A binder at this site had to cover exposed nonpolar side chains on a group of helices while also satisfying the backbone groups and charged residues around them. The target was an HTH merR-type domain-containing protein from Bradyrhizobium, possibly a single domain of it, and the binder was a nanobody. All structures and effects came from computation, and none was measured experimentally.

Target sequence: MTTKELVAVLARITGLPHATINQYKRRFIEGGRFPCRTGAINPPITTEHVVLLLLALLADVPAKDAVTTAIHYANLCDDQGNKLGEKLTELLDSFKTPTAYAALTYHSRIEVDCGLPRALWSIETADGQHEAIFGIQDKLWADIRVRKSLTISGKCLFDLGMIIHGWPKGV

Starting nanobody: QVQLVESGGGLVQSGDSLRLSCTASGRISSLDSMGWYRQAPGKRRELVADILFGGTRFYADSVKGRFTISRDNTKDTVYLQMNSLKPEDTAVYYCNAYIVKGRGDYWGKGTQVTVSS

Folding the sequences together gives this model.
Amino acid sequence: MTTKELVAVLARITGLPHATINQYKRRFIEGGRFPCRTGAINPPITTEHVVLLLLALLADVPAKDAVTTAIHYANLCDDQGNKLGEKLTELLDSFKTPTAYAALTYHSRIEVDCGLPRALWSIETADGQHEAIFGIQDKLWADIRVRKSLTISGKCLFDLGMIIHGWPKGV
Amino acid sequence: QVQLVESGGGLVQSGDSLRLSCTASGRISSLDSMGWYRQAPGKRRELVADILFGGTRFYADSVKGRFTISRDNTKDTVYLQMNSLKPEDTAVYYCNAYIVKGRGDYWGKGTQVTVSS
């Protein structure tokens, strides 16, 4: 999958405007984080590239800040020291050889706080909601009355994982 | 440790039905997900169907409308009803179960399904 193909896939799956996603993609290329076409060579993207673009989109920052913000959010840690970027890469890479872990993605969601360096991964289990919080863990919300967040559904994440690993169209 | 045992595989003709079952045993926490995967010779193992503890189901496009997954949480058993079988469904079928909190991923040894023309 090329960077051009990734922009088209994300636009289709998320419903976000193609032009907006393409603007973010150009910033990653300019910042040396994404491969770009060199004559006849059009290098494929990695799962890490997908995760960075996704995090920038969910943080909903101006395109000029997209690279810096995506890297910051990718390095947010949960209470066990697991990095958000690495966990999302692991999740999407599980679609190389799908297991129940990949199938569980369908039933999850990820909420990214736009004004605070924080993200919430929530998944339904037999014992209720299982939540992992990356970044700010405490209750410093007392002086903040309006918060903006963007949530990607597990259905979108599932479709993305299937598509980037070349599986037939899923659910 | 969780052990998964599949049963119900066999040789059938095109258009026939089979029912697979898989029972989990051992030191069992509640299994969050149970599912069926298949691998034909020379192909990648593919997801066929999955069912959560709460009953929410997923089906691969190739089996949608023909296969039905169900589970009995009191017996830690998952079933796959396979109707209108085709030669393309010939594969080893593997049971899988997952526990989110323990990050436990468990596999059965598989059961052969062969569909002759």

Residues were numbered sequentially along each chain, not by an antibody convention. Every mutation was made in the binder, on the best design so far, called the parent sequence.

## Design 1

Serine 33 to tryptophan in CDR1 was combined with alanine 97 to phenylalanine in CDR3. Ser33 had rested against target Leu104, and Ala97 had grazed target Ala100. With these mutations installed, the nanobody was predicted to be an inferior binder. No reliable binding mode emerged, possibly because one or both large rings lacked room.

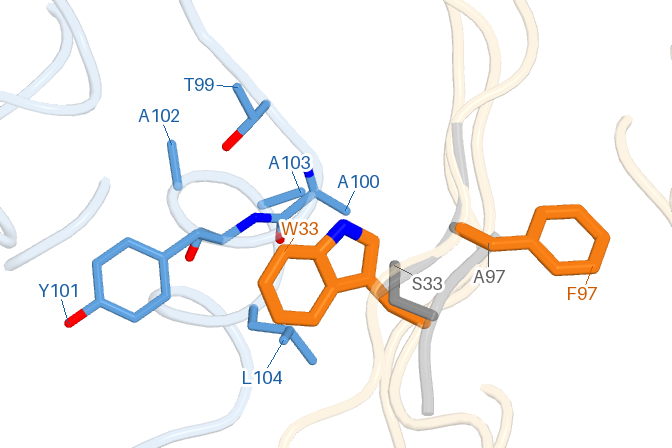
Serine 33 to tryptophan and alanine 97 to phenylalanine, overlaid on the parent's pose near target Ala100 and Leu104, with old side chains gray, new ones orange and target residues blue. Only one of the repeated predictions is pictured each time, with dashes for its possible hydrogen bonds; the discussion ignores those that don't recur across predictions.

## Design 2

The mutations were serine 33 to alanine, beside target Leu104, and phenylalanine 53 to tyrosine, in CDR2 against target Ala126. The predicted hold on the target became far tighter, and this design became the parent sequence. Both new residues kept the same partners. A methyl group may have suited the nonpolar leucine better than a hydroxyl did, but neither mutation was tested alone.

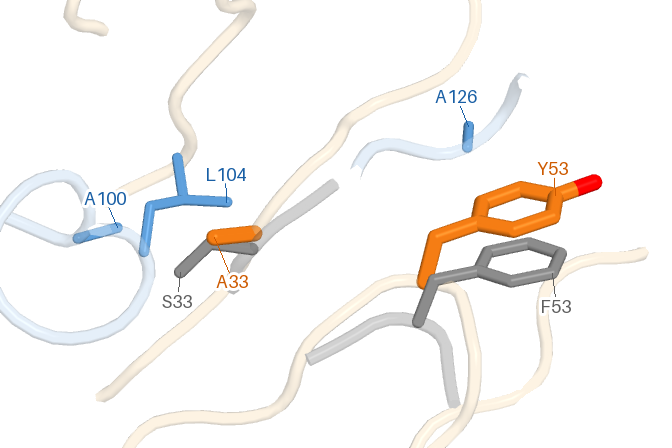
Serine 33 to alanine and phenylalanine 53 to tyrosine, with target Leu104 and Ala126.

## Design 3

Leucine 52 to glutamate and glycine 54 to alanine both altered CDR2. Leu52 had lain against target Leu104, His107 and Glu124, the last of which Gly54 brushed. Relative to the parent sequence, the pair sharply lowered predicted affinity. The complex could not be modelled with confidence. A carboxylate between a leucine and another glutamate was plausibly unfavorable, although the added methyl at 54 may have contributed.

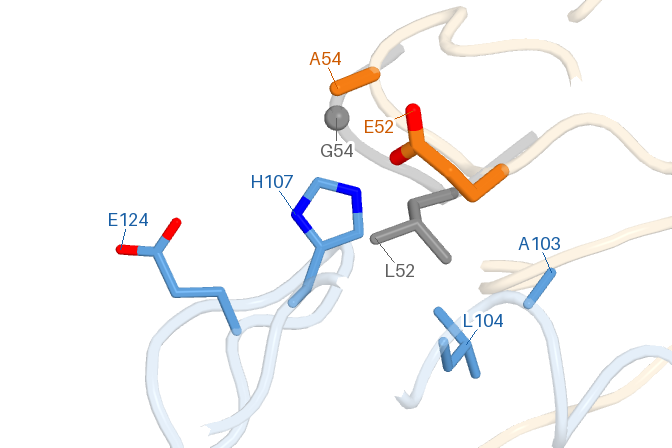
Leucine 52 to glutamate and glycine 54 to alanine, with target Leu104, His107 and Glu124.

## Design 4

This design carried leucine 52 to asparagine, threonine 56 to serine and tyrosine 98 to glutamine. Leu52 had touched target Leu104, His107 and Glu124, Thr56 had met His107, and Tyr98 in CDR3 had covered Ala100, Tyr101 and Leu104. Together, the mutations greatly reduced predicted binding. The binder's placement was uncertain, perhaps because all three removed nonpolar surface from the interface.

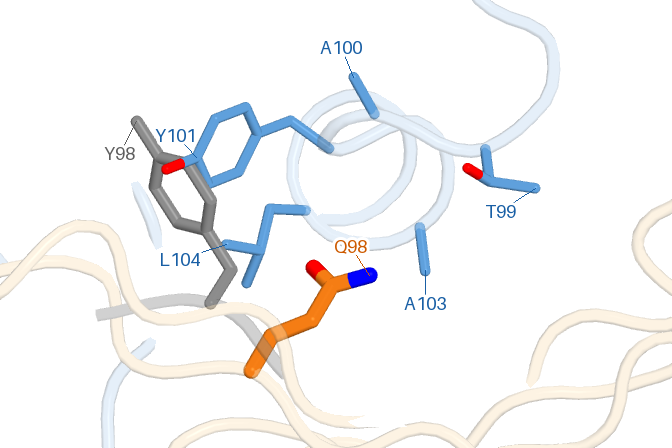
Tyrosine 98 to glutamine, with target Ala100, Tyr101 and Leu104.

## Design 5

Aspartate 50 to glutamate was paired with asparagine 96 to serine. Asp50 in CDR2 had contacted target Ala100 and Ala103, while Asn96 in CDR3 had touched Thr99 and hydrogen-bonded to the Ala100 backbone. For this variant, predicted binding strength shrank considerably. Glu50 kept its neighbors and added a hydrogen bond to the Ala103 backbone, whereas Ser96 only skimmed Ala100. Burial of the longer acid or loss of the asparagine's contacts may have outweighed the new bond.

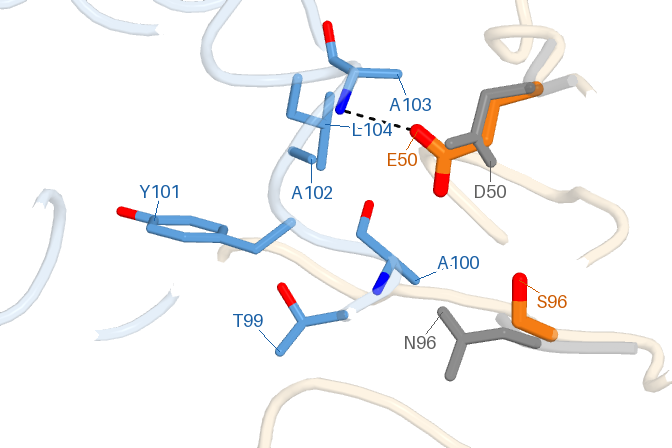
Aspartate 50 to glutamate and asparagine 96 to serine, with target Thr99, Ala100 and Ala103.

## Design 6

Alanine 33 to valine, tyrosine 53 to arginine and threonine 56 to lysine replaced residues touching target Leu104, Ala126 and His107, respectively. With these in place, the nanobody was computed to be a much poorer binder. It had no dependable orientation on the target. Long, flexible cations may have fitted poorly despite the nearby target acids Glu124 and Asp127.

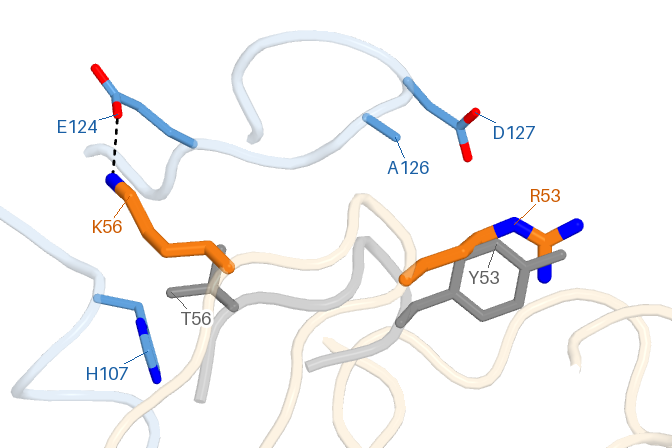
Threonine 56 to lysine and tyrosine 53 to arginine, with target His107, Glu124, Ala126 and Asp127.

## Design 7

Alanine 33 to valine was combined with asparagine 96 to phenylalanine and arginine 103 to aspartate. Ala33 had touched target Leu104, Asn96 had engaged Thr99 and the Ala100 backbone, and Arg103 in CDR3 had sat near the like-charged Lys87. The modelled hold was neither appreciably tighter nor looser, and the parent sequence was retained.

Val33 lightly touched target Ala103 and Leu104, Phe96 lay against Ala100 and Ala103, and Asp103 had no consistent partner. Binder Leu52 lost contact with target Glu124. New nonpolar contact and relief of charge repulsion may have offset the lost hydrogen bond.

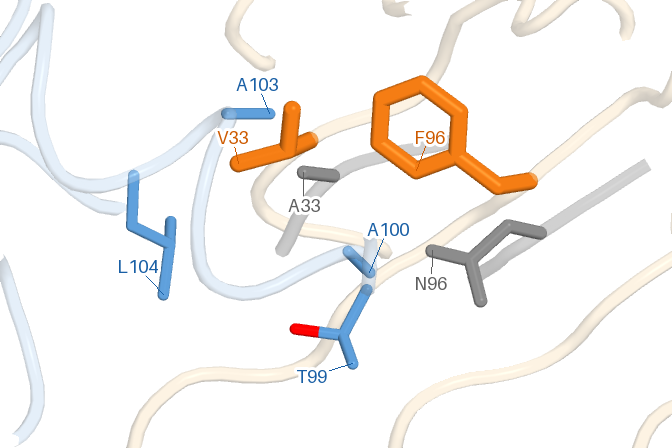
Asparagine 96 to phenylalanine and alanine 33 to valine, with target Ala100, Ala103 and Leu104.

## Design 8

The mutations were alanine 33 to phenylalanine, tyrosine 53 to asparagine and, in CDR3, aspartate 105 to serine. The old residues had contacted target Leu104, Ala126 and Thr99, respectively. Against the parent baseline, the set lowered predicted affinity substantially. Phe33 reached target Ala103, Leu104 and Ile123, and Asn53 stayed on Ala126, but Ser105 disengaged and binder Asp61 left target Gly170. The bulky ring at 33 may have shifted the binder, though its effect was not isolated.

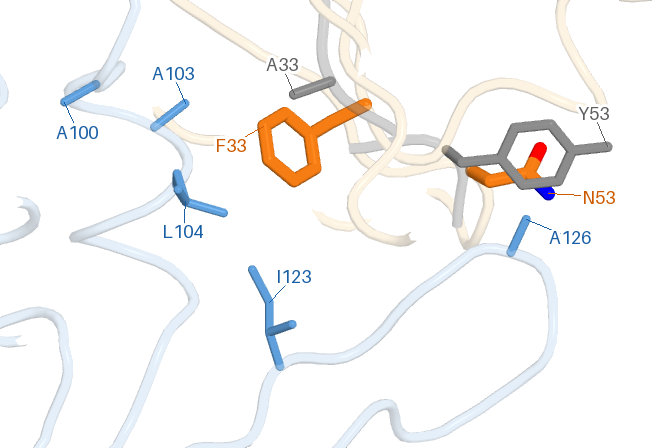
Alanine 33 to phenylalanine and tyrosine 53 to asparagine, with target Leu104, Ile123 and Ala126.

## Design 9

Leucine 52 to isoleucine accompanied arginine 103 to leucine. Leu52 had contacted target Leu104, His107 and Glu124, and Arg103 had been close to Lys87. The net effect was a large reduction in predicted binding. Ile52 kept those partners and added target Ala103, while Leu103 made no lasting contact. The contacts did not explain the decline.

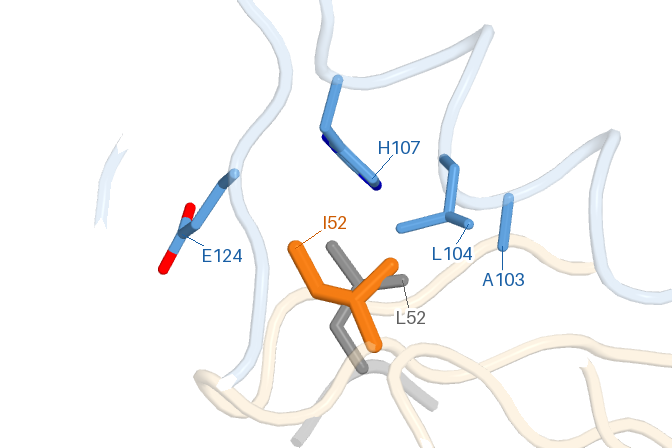
Leucine 52 to isoleucine, with target Ala103, Leu104, His107 and Glu124.

## Design 10

Aspartate 32 to asparagine was made with threonine 56 to asparagine. Asp32 in CDR1 had touched target Leu104 and Thr125 and hydrogen-bonded to the Ala126 backbone, and Thr56 had rested on His107. For this variant, the expected strength of binding fell steeply, and no trustworthy complex was obtained. An amide at 32 may have accepted the backbone hydrogen bond less well than a carboxylate.

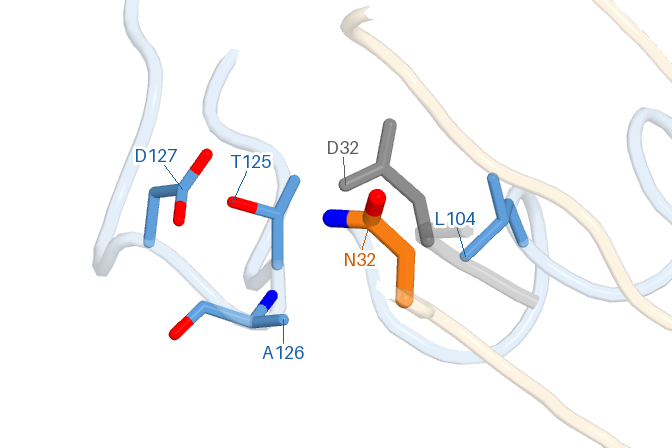
Aspartate 32 to asparagine, with target Leu104, Thr125 and Ala126.

## Design 11

Aspartate 32 to proline was tested alone, at the residue that met target Leu104, Thr125 and the Ala126 backbone. With proline installed, the nanobody was predicted to be a far inferior binder. Its position could not be established. Proline's side chain could not hydrogen-bond, and its ring may also have distorted CDR1.

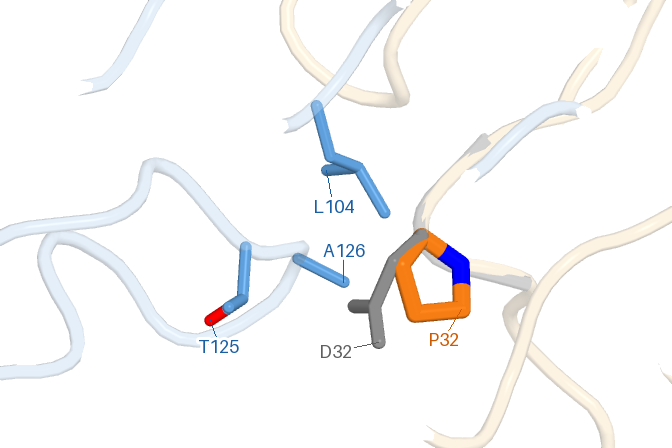
Aspartate 32 to proline, overlaid on the parent's pose, with target Leu104, Thr125 and Ala126.

## Design 12

This design combined tyrosine 53 to histidine, threonine 56 to asparagine and phenylalanine 58 to tyrosine, all in CDR2. Tyr53 had touched target Ala126, Thr56 had touched His107, and Phe58 had lain against Tyr106 and Phe158. The predicted hold became tighter, and this design became the parent sequence.

His53 and Tyr58 preserved the ring contacts, and Asn56 formed a hydrogen bond to target Glu124, which binder Leu52 no longer touched. An amide donor plausibly suited that acid, although credit could not be assigned to one mutation. The result also pointed to Asn32 as the likelier liability in design 10.

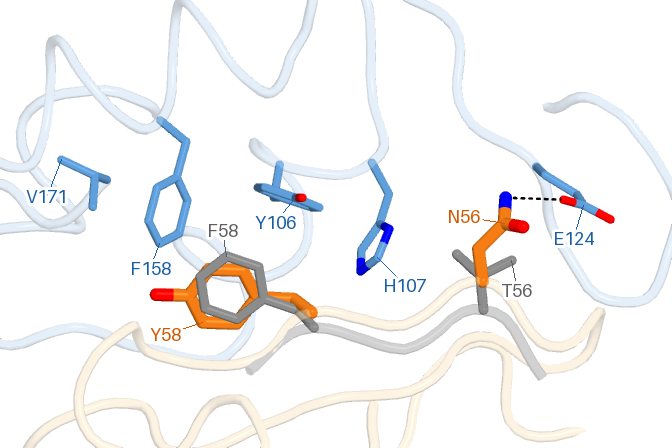
Phenylalanine 58 to tyrosine and threonine 56 to asparagine, with target Tyr106, Glu124 and Phe158.

## Design 13

Tyrosine 98 to leucine was paired with arginine 103 to leucine. In the current parent sequence, Tyr98 covered target Ala100 and Leu104. Arg103, though still near Lys87, formed a salt bridge with Glu90 and both touched and hydrogen-bonded to Tyr101. From this baseline, the pair lowered predicted affinity markedly. Leu98 contacted target Ala100, Tyr101 and Leu104, and Leu103 held Tyr101 through side-chain contact and a backbone hydrogen bond. Loss of the salt bridge or of the broad aromatic face may have been responsible.

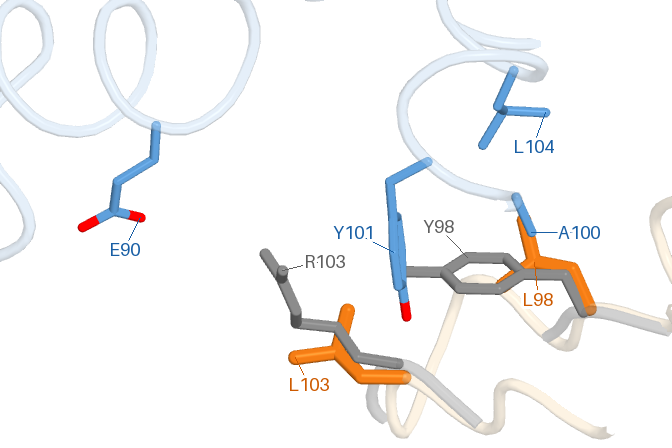
Tyrosine 98 to leucine and arginine 103 to leucine, with target Glu90, Ala100, Tyr101 and Leu104.

## Design 14

The mutations were histidine 53 to tyrosine, tyrosine 58 to isoleucine and lysine 101 to arginine. His53 had touched target Ala126, Tyr58 had met Tyr106 and Phe158, and Lys101 in CDR3 had lacked a stable partner. Together they left predicted binding essentially as it was, and the parent sequence stood.

Tyr53 remained on target Ala126, Ile58 kept its neighbors and added Ala103, and Arg101 stayed unengaged. Gains and losses elsewhere may have cancelled: binder Tyr37 reached target Pro98, for example, while binder Asp50 lost a hydrogen bond to target His107.

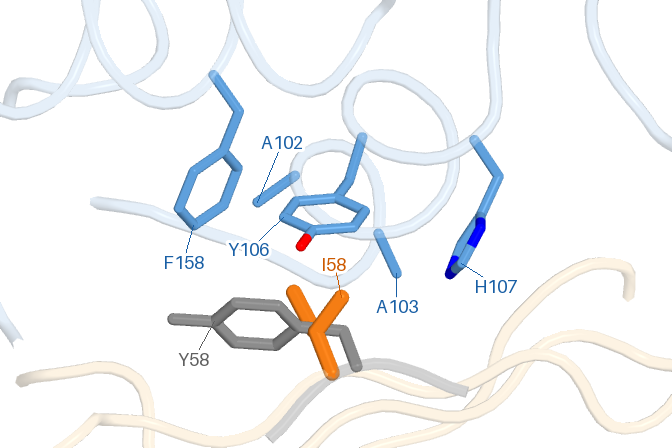
Tyrosine 58 to isoleucine, with target Ala103, Tyr106 and Phe158.

## Design 15

Aspartate 105 to glutamate lengthened a residue that had only grazed target Ala100. For this variant, predicted binding strength grew, and the mutation was kept. Glu105 lay against Ala100 and hydrogen-bonded to its backbone, probably because the extra methylene brought the carboxylate within reach. Binder Tyr37 also gained contact with target Pro98, binder Arg45 bonded to the Pro98 backbone, and binder Tyr98 reached target Tyr101.

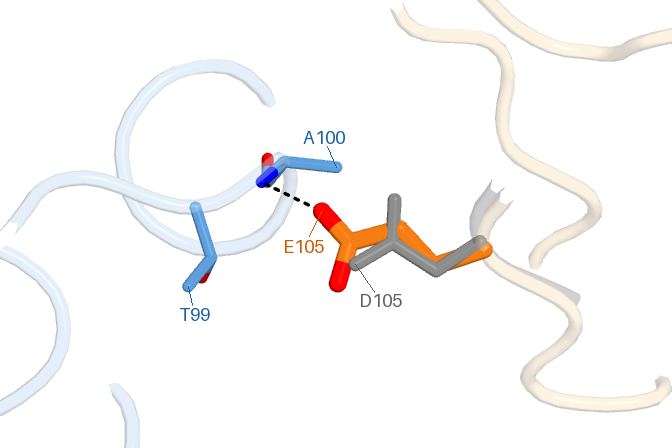
Aspartate 105 to glutamate, with target Thr99 and Ala100.

## Overall result

Design 15 was the best overall, with a confidently modelled interface and far stronger predicted binding than the starting nanobody. It carried serine 33 to alanine, phenylalanine 53 to histidine, threonine 56 to asparagine, phenylalanine 58 to tyrosine and aspartate 105 to glutamate. Ala33 and Asn56 were not among its steady contacts, which left their roles uncertain.

Final sequence: QVQLVESGGGLVQSGDSLRLSCTASGRISSLDAMGWYRQAPGKRRELVADILHGGNRYYADSVKGRFTISRDNTKDTVYLQMNSLKPEDTAVYYCNAYIVKGRGEYWGKGTQVTVSS

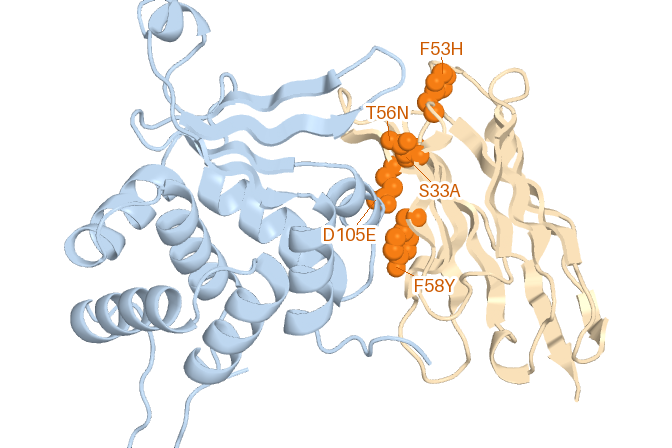
The final complex, with the target pale blue, the binder pale orange and side chains that differ from the start as orange spheres.

The predictions favored acidic side chains able to reach the target's backbone, with binder Asp32 at Ala126 and Glu105 at Ala100. Around target Leu104 and His107, they favored a small residue at binder position 33, leucine at 52 and tyrosine at 98. A ring at 53 suited target Ala126, and either an aromatic residue or isoleucine at 58 suited Tyr106 and Phe158. Binder Arg103 paired with target Glu90, although aspartate was tolerated there in one combination. Unvaried binder residues completed the interface, including Val100 against target Leu104 and Trp121, and framework Tyr37 and Arg44 to Leu47 around Pro98, Phe158 and Trp167.

Proline at 32 was the only mutation shown to be unfavorable on its own. On the weaker evidence of combined mutations, the predictions also argued against large aromatics at 33, leucine at 103, cations at 53 and 56, and replacing Asp32, Leu52 or Tyr98.